Designing a minibinder against the helical face of KhpA

A tyrosine juts from the first helix of KhpA, a bacterial RNA-binding protein, beside a stretch of aliphatic side chains with charged residues at its edges. That surface is the target site for a 72-residue, three-helix minibinder. Nothing here was measured at the bench: every structure and outcome comes from computational prediction.

Target sequence: MSDVLELISYIVVNLVDHPEAVQIQKLERDGEEVYRLSVHADDLGQVIGKGGQTARAVRALLQAVGAKRNRYYGFEIAEENQ

Starting binder: NNELKEALEVLYLPKIQGHIATLADAIAKKKEEKGLVADEAEKKRIAQRIFDILLGMKINIVEKLAEEEANQ

The two are predicted to dock like this:
């Protein structure tokens, strides 16, 4: 398991009611590694957080790691109708 | 050693610590909803776990660079 995947997995599994539905896809786009999270629909609010603060915090941590590695790590939360 | 100090400097930035705290608080709140222990000691353990994962990512970067220098 990649270390970025470990970070996201730890956080998300501990935030949701349906950890068995958590899926994280690693996508490669133009030199960017984007981690796309899918969760049970009832858990979307938990992983986004009030005012988006939880998702923003995850992105900020990945940006800090990426800056040190000269890489961009993206974080996306898949919407149910996508 | 110097690379470890640099990783620690990033992790101890107030902004980064604030994000770690936000995530730890959210996780602790979820534990509390489930009737689990979520006191200040547990919040600190959660934050420490997130910190340790992040530190390992930076330590692995440092070890990789040192390996490449040794191979030149």
């Amino acid at each position: 398991m990649s270390d970025v995947l470990e970070l996201i997995s730890y956080i998300v599994v501990n935030l949701v009611d349906h950890p068995e539905a958590v899926q994280i896809q690693k996508l490669e786009r133009d030199g960017e590694e984007v981690y796309r999270l899918s969760v049970h629909a009832d858990d979307l609010g938990q992983v986004i957080g009030k005012g988006g603060q939880t998702a923003r915090a995850v992105r900020a941590l990945l940006q800090a790691v990426g800056a040190k590695r000269n890489r961009y790590y993206g974080f996306e939360i898949a919407e149910e109708n996508q | 050693n110097n690379e470890l100090k640099e990783a620690l400097e990033v992790l101890y930035l107030p902004k980064i610590q604030g994000h770690i705290a936000t995530l730890a608080d959210a996780i602790a709140k979820k534990k509390e909803e489930k009737g689990l222990v979520a006191d200040e000691a547990e919040k600190k353990r959660i934050a420490q776990r997130i910190f340790d994962i992040l530190l390992g990512m930076k330590i692995n970067i440092v070890e990789k660079l040192a390996e490449e220098e040794a191979n030149q």

In the starting model, binder helix 2 lays H19, T22 and L23 around the target's A57, with L23 also reaching target I11, T54 and V58. Farther along, binder I27 and K30 meet the target's N14, L15 and D17. Helix 3 covers target L7 and Y10 and continues toward K68 and R69, while helix 1 contributes a salt bridge from binder E6 to target K68. Each mutant is built on the best design so far, called the reference, and compared with it.

Mutant 1 is D25E/K58A/N60S. Binder K58 hydrogen bonds to the backbone of target A64 and lies against target K68, binder N60 grazes target D3, and binder D25 has no lasting contact. The combination is favored by the calculation and becomes the reference. The new A58 only brushes target V65, S60 still grazes target D3, and E25 stays out of the interface. The gains are on helix 1, where binder E3 forms a salt bridge and a backbone hydrogen bond with target R69, and binder V10 settles on target A64. Removing a long cation from beside the target's K68 may let that helix approach, though no single substitution can be given the credit.

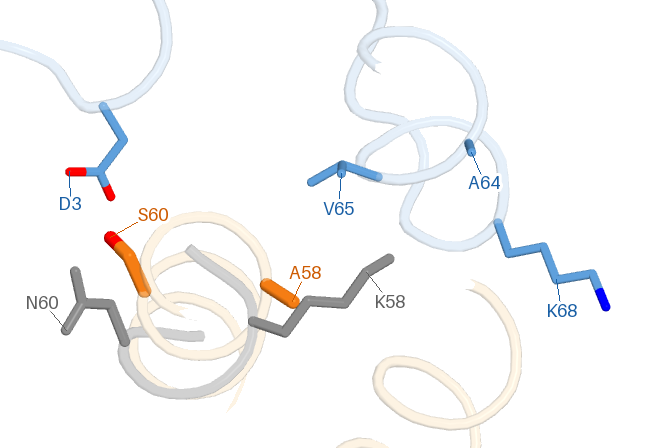
K58A and N60S near target D3, A64, V65 and K68, with old side chains in gray, new ones in orange and target residues in blue. The close-ups each come from a single predicted structure, whose polar contacts are dashed; a bond that most other predictions lack is treated as absent in the text.

Mutant 2, K34Q, changes a helix 2 lysine that only skims the target's loop residues V16 and D17. Predicted binding is reduced, so the lysine stays. The glutamine skims the same residues and binder K30 adds packing against target D17, but the recently gained contacts of binder E3 and V10 disappear. A positive charge near the acidic loop may be useful, although the local contacts do not explain the distant losses.

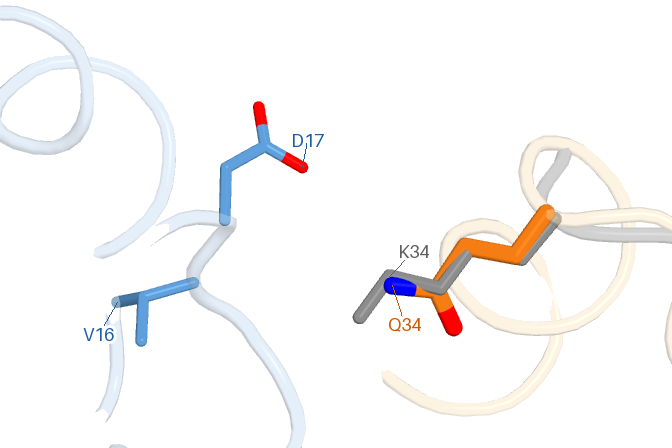
K34Q beside target V16 and D17.

Mutant 3 combines E3G/A41E/I50V. Binder E3 pairs with target R69, and on helix 3, A41 makes no steady contact while I50 rests on target Y10. Predicted binding is essentially unchanged, and the reference stands. G3 keeps the backbone hydrogen bond without the salt bridge, V50 still meets the tyrosine, and E41 finds no partner. Unless the effects cancel, neither that salt bridge nor the extra carbon of isoleucine counts for much in this pose.

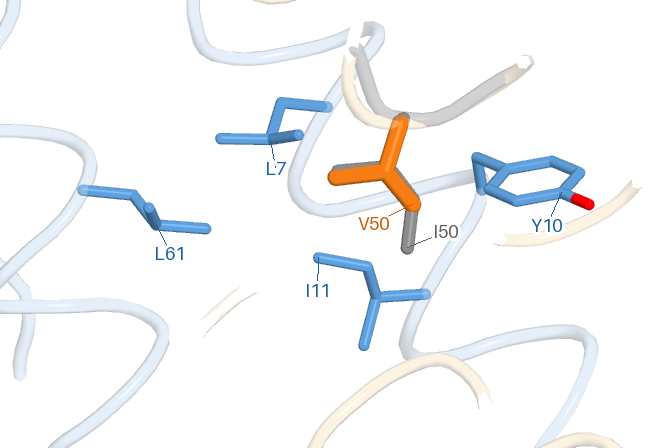
I50V with target L7, Y10, I11 and L61.

Mutant 4 is I50W alone, replacing the same isoleucine on target Y10. It is predicted to stabilize the complex and is carried forward as the reference. The tryptophan covers both Y10 and N14 of the target, and the whole binder shifts. On helix 1, A7, V10 and L11 gain contacts with target K68, A67 and A64, respectively. In exchange, binder E3 loses its backbone hydrogen bond, H19 leaves target L61, and L23 leaves target T54. The broad indole probably helps by spanning residues a helical turn apart, which isoleucine and valine do not, and some of the benefit may come from the new seating.

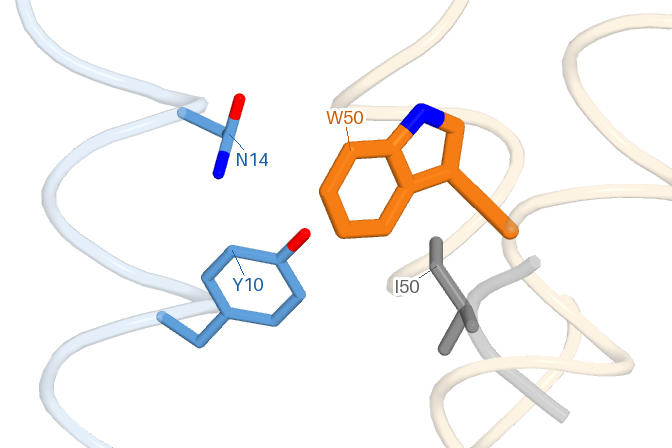
I50W against target Y10 and N14, with the old binder superimposed on the new pose.

Mutant 5, L54A, shortens a helix 3 leucine that now sits against target I11. The result is inferior by the score and is dropped. The alanine touches target Y10 instead. Binder Y12 picks up target A67 and K68, and binder I16 reaches target L61, but binder V10 loses its hold on the target. Alanine is likely too short to fill the hydrophobic space over I11, and the rearrangement does not make up for it.

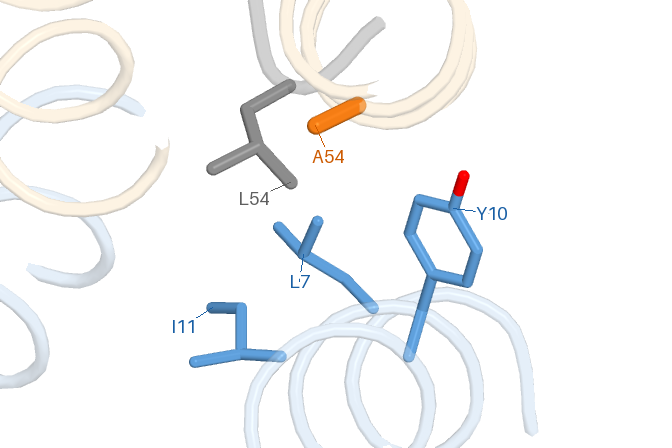
L54A among target L7, Y10 and I11.

Mutant 6 is L4D, at a helix 1 position in glancing contact with target R69. The calculation has no real preference, so L4 is retained. The aspartate does form a salt bridge with the arginine. Such pairs at an interface rim often barely repay the cost of shedding water, and this arginine already has partners in binder E3 and E69.

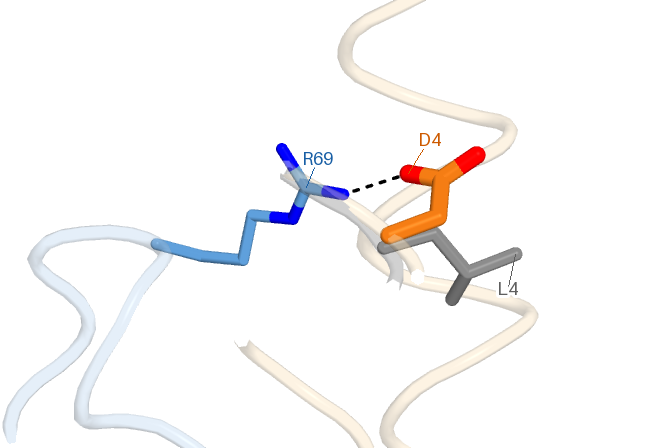
L4D next to target R69.

Mutant 7 is I27M/K30T/M57V. Binder I27 lies on target N14 and L15, K30 touches target L15 and pairs with D17, and M57 spans target E6, L7 and Y10. By the score it is level with the reference, which is kept. M27 extends to target Y10 and I11, T30 trades the salt bridge for a hydrogen bond to the backbone of target L15, and V57 retains only target L7. Binder K34 and W50 add hydrogen bonds to the target's V16 backbone and Y10, respectively. These gains may offset the lost charge pair and the shorter reach at position 57.

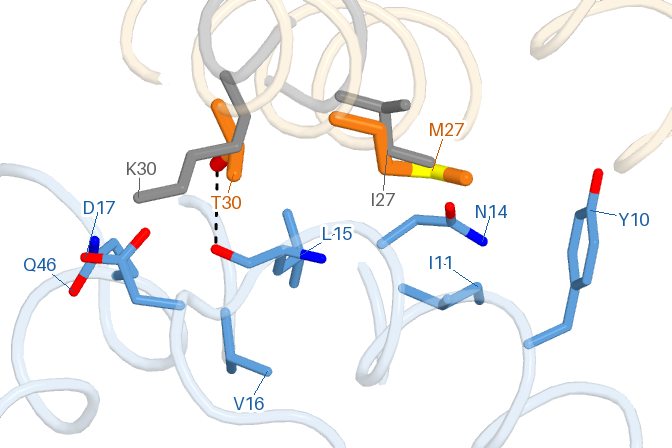
K30T and I27M with target Y10, I11, N14, L15 and D17.

Mutant 8 brings N1S/I53H/K64Y. The binder's terminal N1 has no stable contact, while on helix 3, I53 leans on target Y10 and K64 forms a salt bridge with target D3. Predicted binding stays about the same, and none of these is adopted. H53 keeps the packing and adds a hydrogen bond to the tyrosine, Y64 rests on target M1 in place of the charge pair, and S1 remains free. These positions seem able to exchange one modest interaction for another.

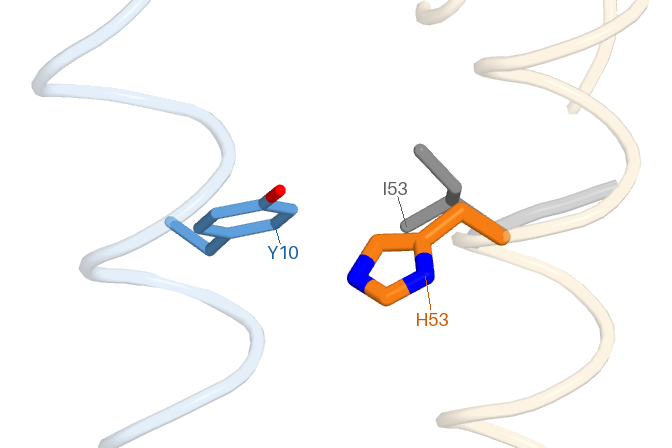
I53H beside target Y10.

Mutant 9 is W50I/A58L/E69A. Binder W50 covers target Y10 and N14, A58 lightly touches target L61 and V65, and E69 pairs with target R69. This set is disfavored by the calculation and is discarded. I50 reaches only the tyrosine, L58 presses on target V65 and K68, and A69 loses contact. The pose shifts, restoring starting contacts such as binder E6 with target K68 while pulling binder A7 and V10 off the target. That largely reverses the changes seen with I50W, so losing the indole is a plausible cause, though the other substitutions may contribute.

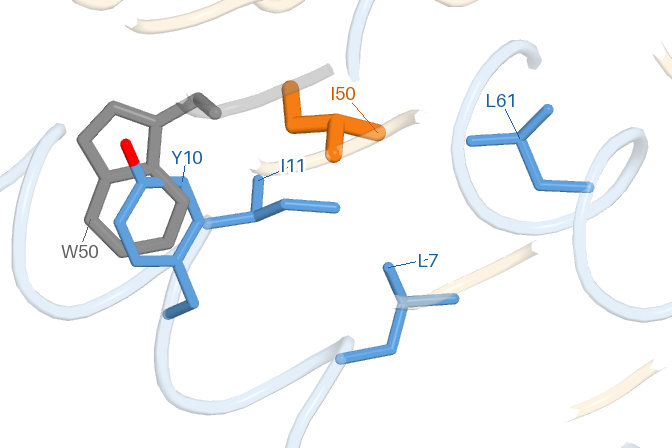
W50I with target L7, Y10, I11 and L61, with the old binder overlaid on the new pose.

Mutant 10, I16L, swaps a helix 2 residue on target A64 for its isomer. The swap is predicted to destabilize the complex, and isoleucine stays. Leucine keeps the contact and also reaches target L61, so the contacts do not account for the result. A differently branched side chain may simply fit less comfortably.

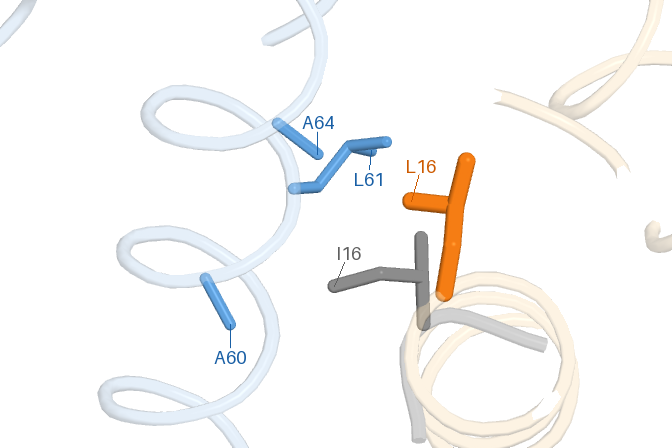
I16L near target A60, L61 and A64.

Mutant 11 is K30Y, replacing the lysine that lies on target L15 and pairs with D17. It is neither favored nor disfavored, leaving the reference as it is. The tyrosine lies along target N14, L15 and V16 and hydrogen bonds to the loop's backbone and to D17. Binder K34 takes over the salt bridge, while binder M57 slips off target E6. The loop appears to accept several kinds of partner, with the neighboring lysine perhaps covering for the lost charge.

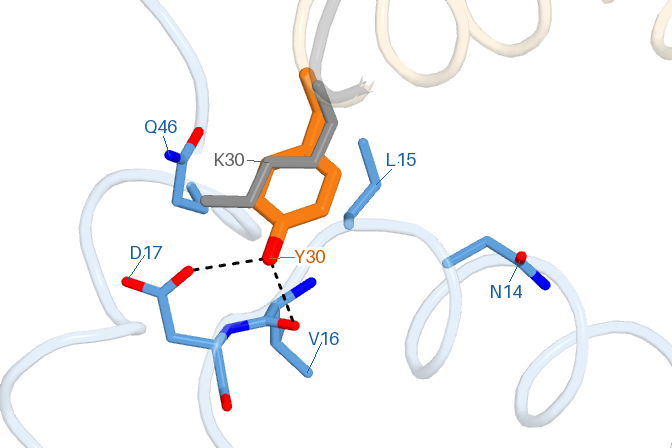
K30Y with target N14, L15, V16, D17 and Q46.

Mutant 12 is L23S/K31R/E69L. Binder L23 nestles among target I11, A57 and V58, K31 grazes target N14, and E69 pairs with target R69. Predicted binding is sharply reduced, and the mutant is rejected. The model cannot place this binder reliably, so there are no new contacts to interpret. A small polar serine in a hydrophobic patch is a likely culprit, but the acid facing R69 is removed at the same time.

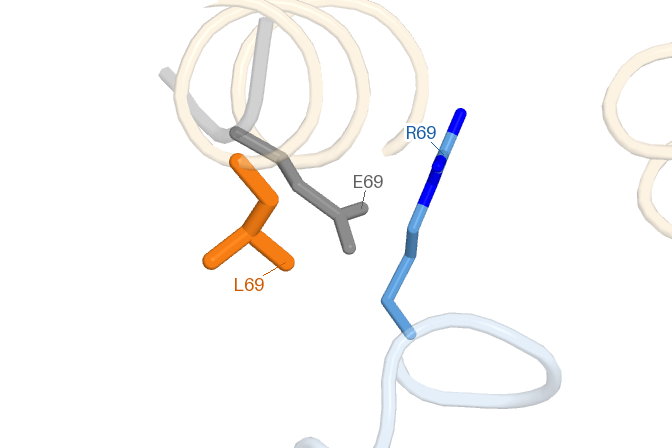
E69L near target R69, with the mutant laid onto the earlier design's pose.

Mutant 13, E68D, shortens an acid near the end of helix 3 that just reaches target R71. The score shows little difference, and E68 is kept. The aspartate has no steady contact, while binder L65 gains one with target R69. The original glancing touch probably contributes little.

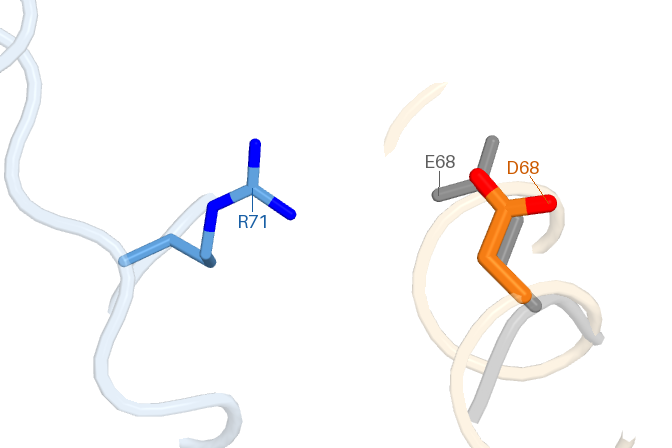
E68D near target R71.

Mutant 14 is L23D/A26F/E33S, all on helix 2. L23 occupies the patch formed by target I11, A57 and V58, while A26 and E33 make faint contact with target L15 and Q46, respectively. The calculation strongly disfavors it, and the reference holds. Again no dependable pose emerges. Burying a carboxylate among aliphatic side chains should be costly, and the bulky phenylalanine could add crowding.

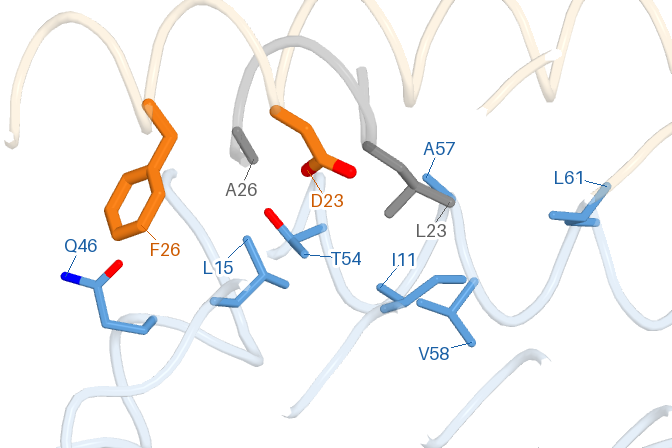
L23D and A26F with target I11, L15, A57 and V58, with the mutant placed in the earlier design's pose.

Mutant 15 is E33Q, neutralizing the glutamate at the fringe of target Q46. Predicted binding is effectively unchanged, so the substitution is not taken up. Glutamine makes the same faint contact. This suggests that losing the charge at position 33 is not what undermines the previous mutant.

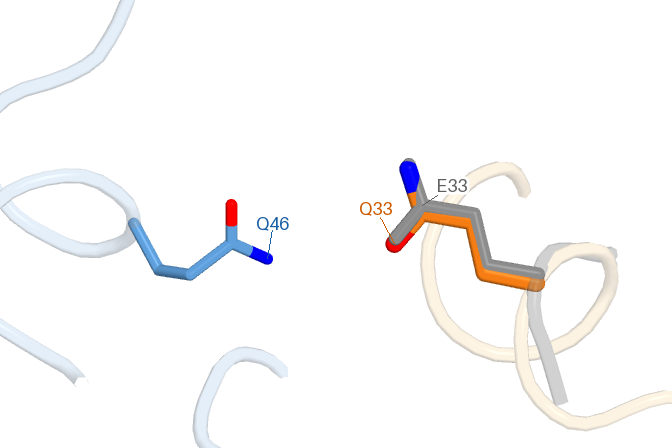
E33Q beside target Q46.

Mutant 16 combines L11M/L23K/E69D. Binder L11 rests on target A64, L23 sits between target I11, A57 and V58, and E69 pairs with target R69. It is far inferior by the score and is set aside, with no trustworthy placement on the target. Since the other two substitutions are conservative, suspicion falls on the lysine. Serine, aspartate and lysine at position 23 all accompany the same collapse, which points to a need for a hydrophobic side chain, although none is tested alone.

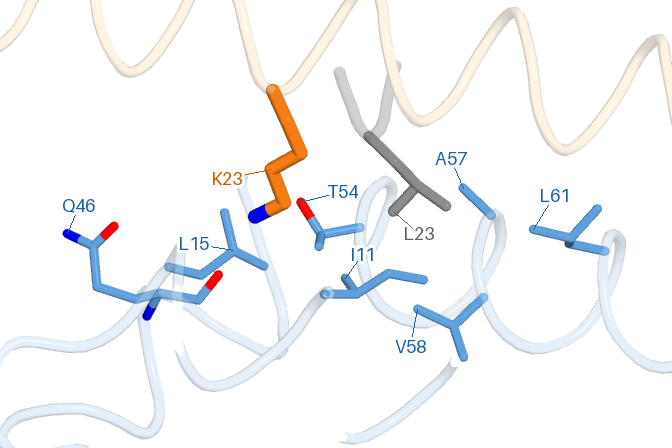
L23K with target I11, T54, A57, V58 and L61, with the mutant superimposed on the earlier design's pose.

Mutant 17 is V10M/I27T/K30M. Binder V10 fits against target A64, A67 and K68, I27 covers target N14 and L15, and K30 touches target L15 and pairs with D17. Together they reduce predicted binding and are not kept. M10 retains only target K68, and T27 only target N14. M30 spreads over the target loop and Q46, with binder K34 again supplying the salt bridge. Because position 30 tolerates change in other mutants, poorer packing at 10 or 27 is the likelier explanation.

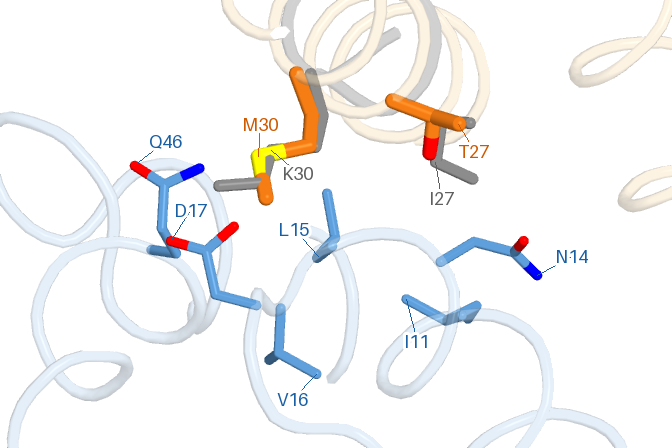
K30M and I27T with target N14, L15, V16, D17 and Q46.

Mutant 18 is E3L/L11F/E69I. Both binder glutamates form salt bridges with target R69, and binder L11 lies on target A64. The set is predicted to destabilize the complex severely and is rejected. L3 makes no lasting contact, I69 hardly reaches the arginine, and F11 extends to target V65. Binder L65 gains a contact with target R69, but binder V10 loses target A67 and K68. Stripping both acidic partners from the arginine may be the problem, or the larger ring may lever helix 1 out of place, and this mutant cannot separate the two.

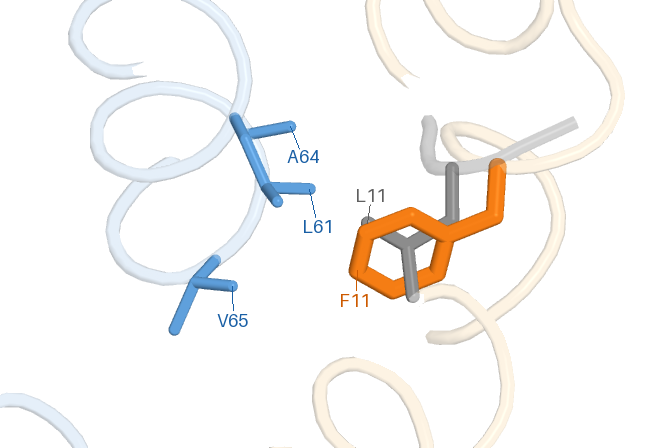
L11F against target L61, A64 and V65.

The best design overall is mutant 4, which carries D25E/I50W/K58A/N60S relative to the start. It is far superior to the starting binder by the score, and its interface is predicted with confidence.

Final binder: NNELKEALEVLYLPKIQGHIATLAEAIAKKKEEKGLVADEAEKKRIAQRWFDILLGMAISIVEKLAEEEANQ

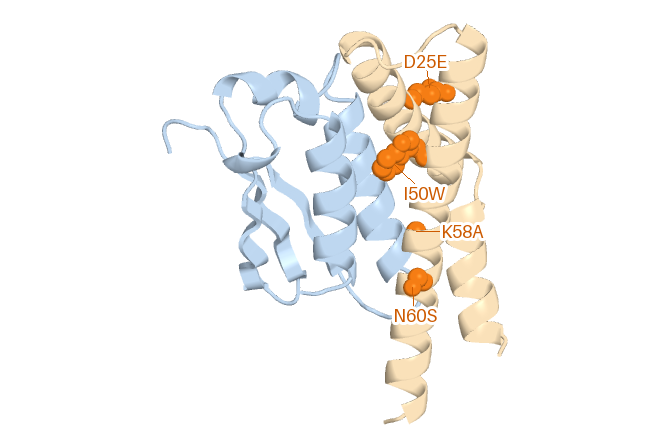
The whole final complex, with the target in pale blue, the binder in pale orange and side chains that differ from the start as orange spheres.

Against KhpA, the predictions favor a hydrophobic center with a broad aromatic beside it. The clearest single gain is tryptophan at binder position 50, across target Y10 and N14. The center calls for leucine at 54 over target I11, isoleucine in preference to leucine at 16, and, judging from combined substitutions, leucine at 23 among target I11, A57 and V58. With the same caveat, the models prefer a small residue at 58, compact aliphatics at 10 and 11 against the target's A64 region, and a hydrophobe at 27 that reaches target L15.

At the rim, the predictions favor keeping lysine at binder position 34 near target D17 and acidic side chains facing target R69. Binder positions 4, 30, 33, 53, 57, 64 and 68 accept some variation, but extra hydrogen bonds or salt bridges there bring no clear predicted gain. The changes to avoid are a polar or charged residue at 23, a smaller side chain at 50 or 54, and probably the loss of both acids that meet the target's R69.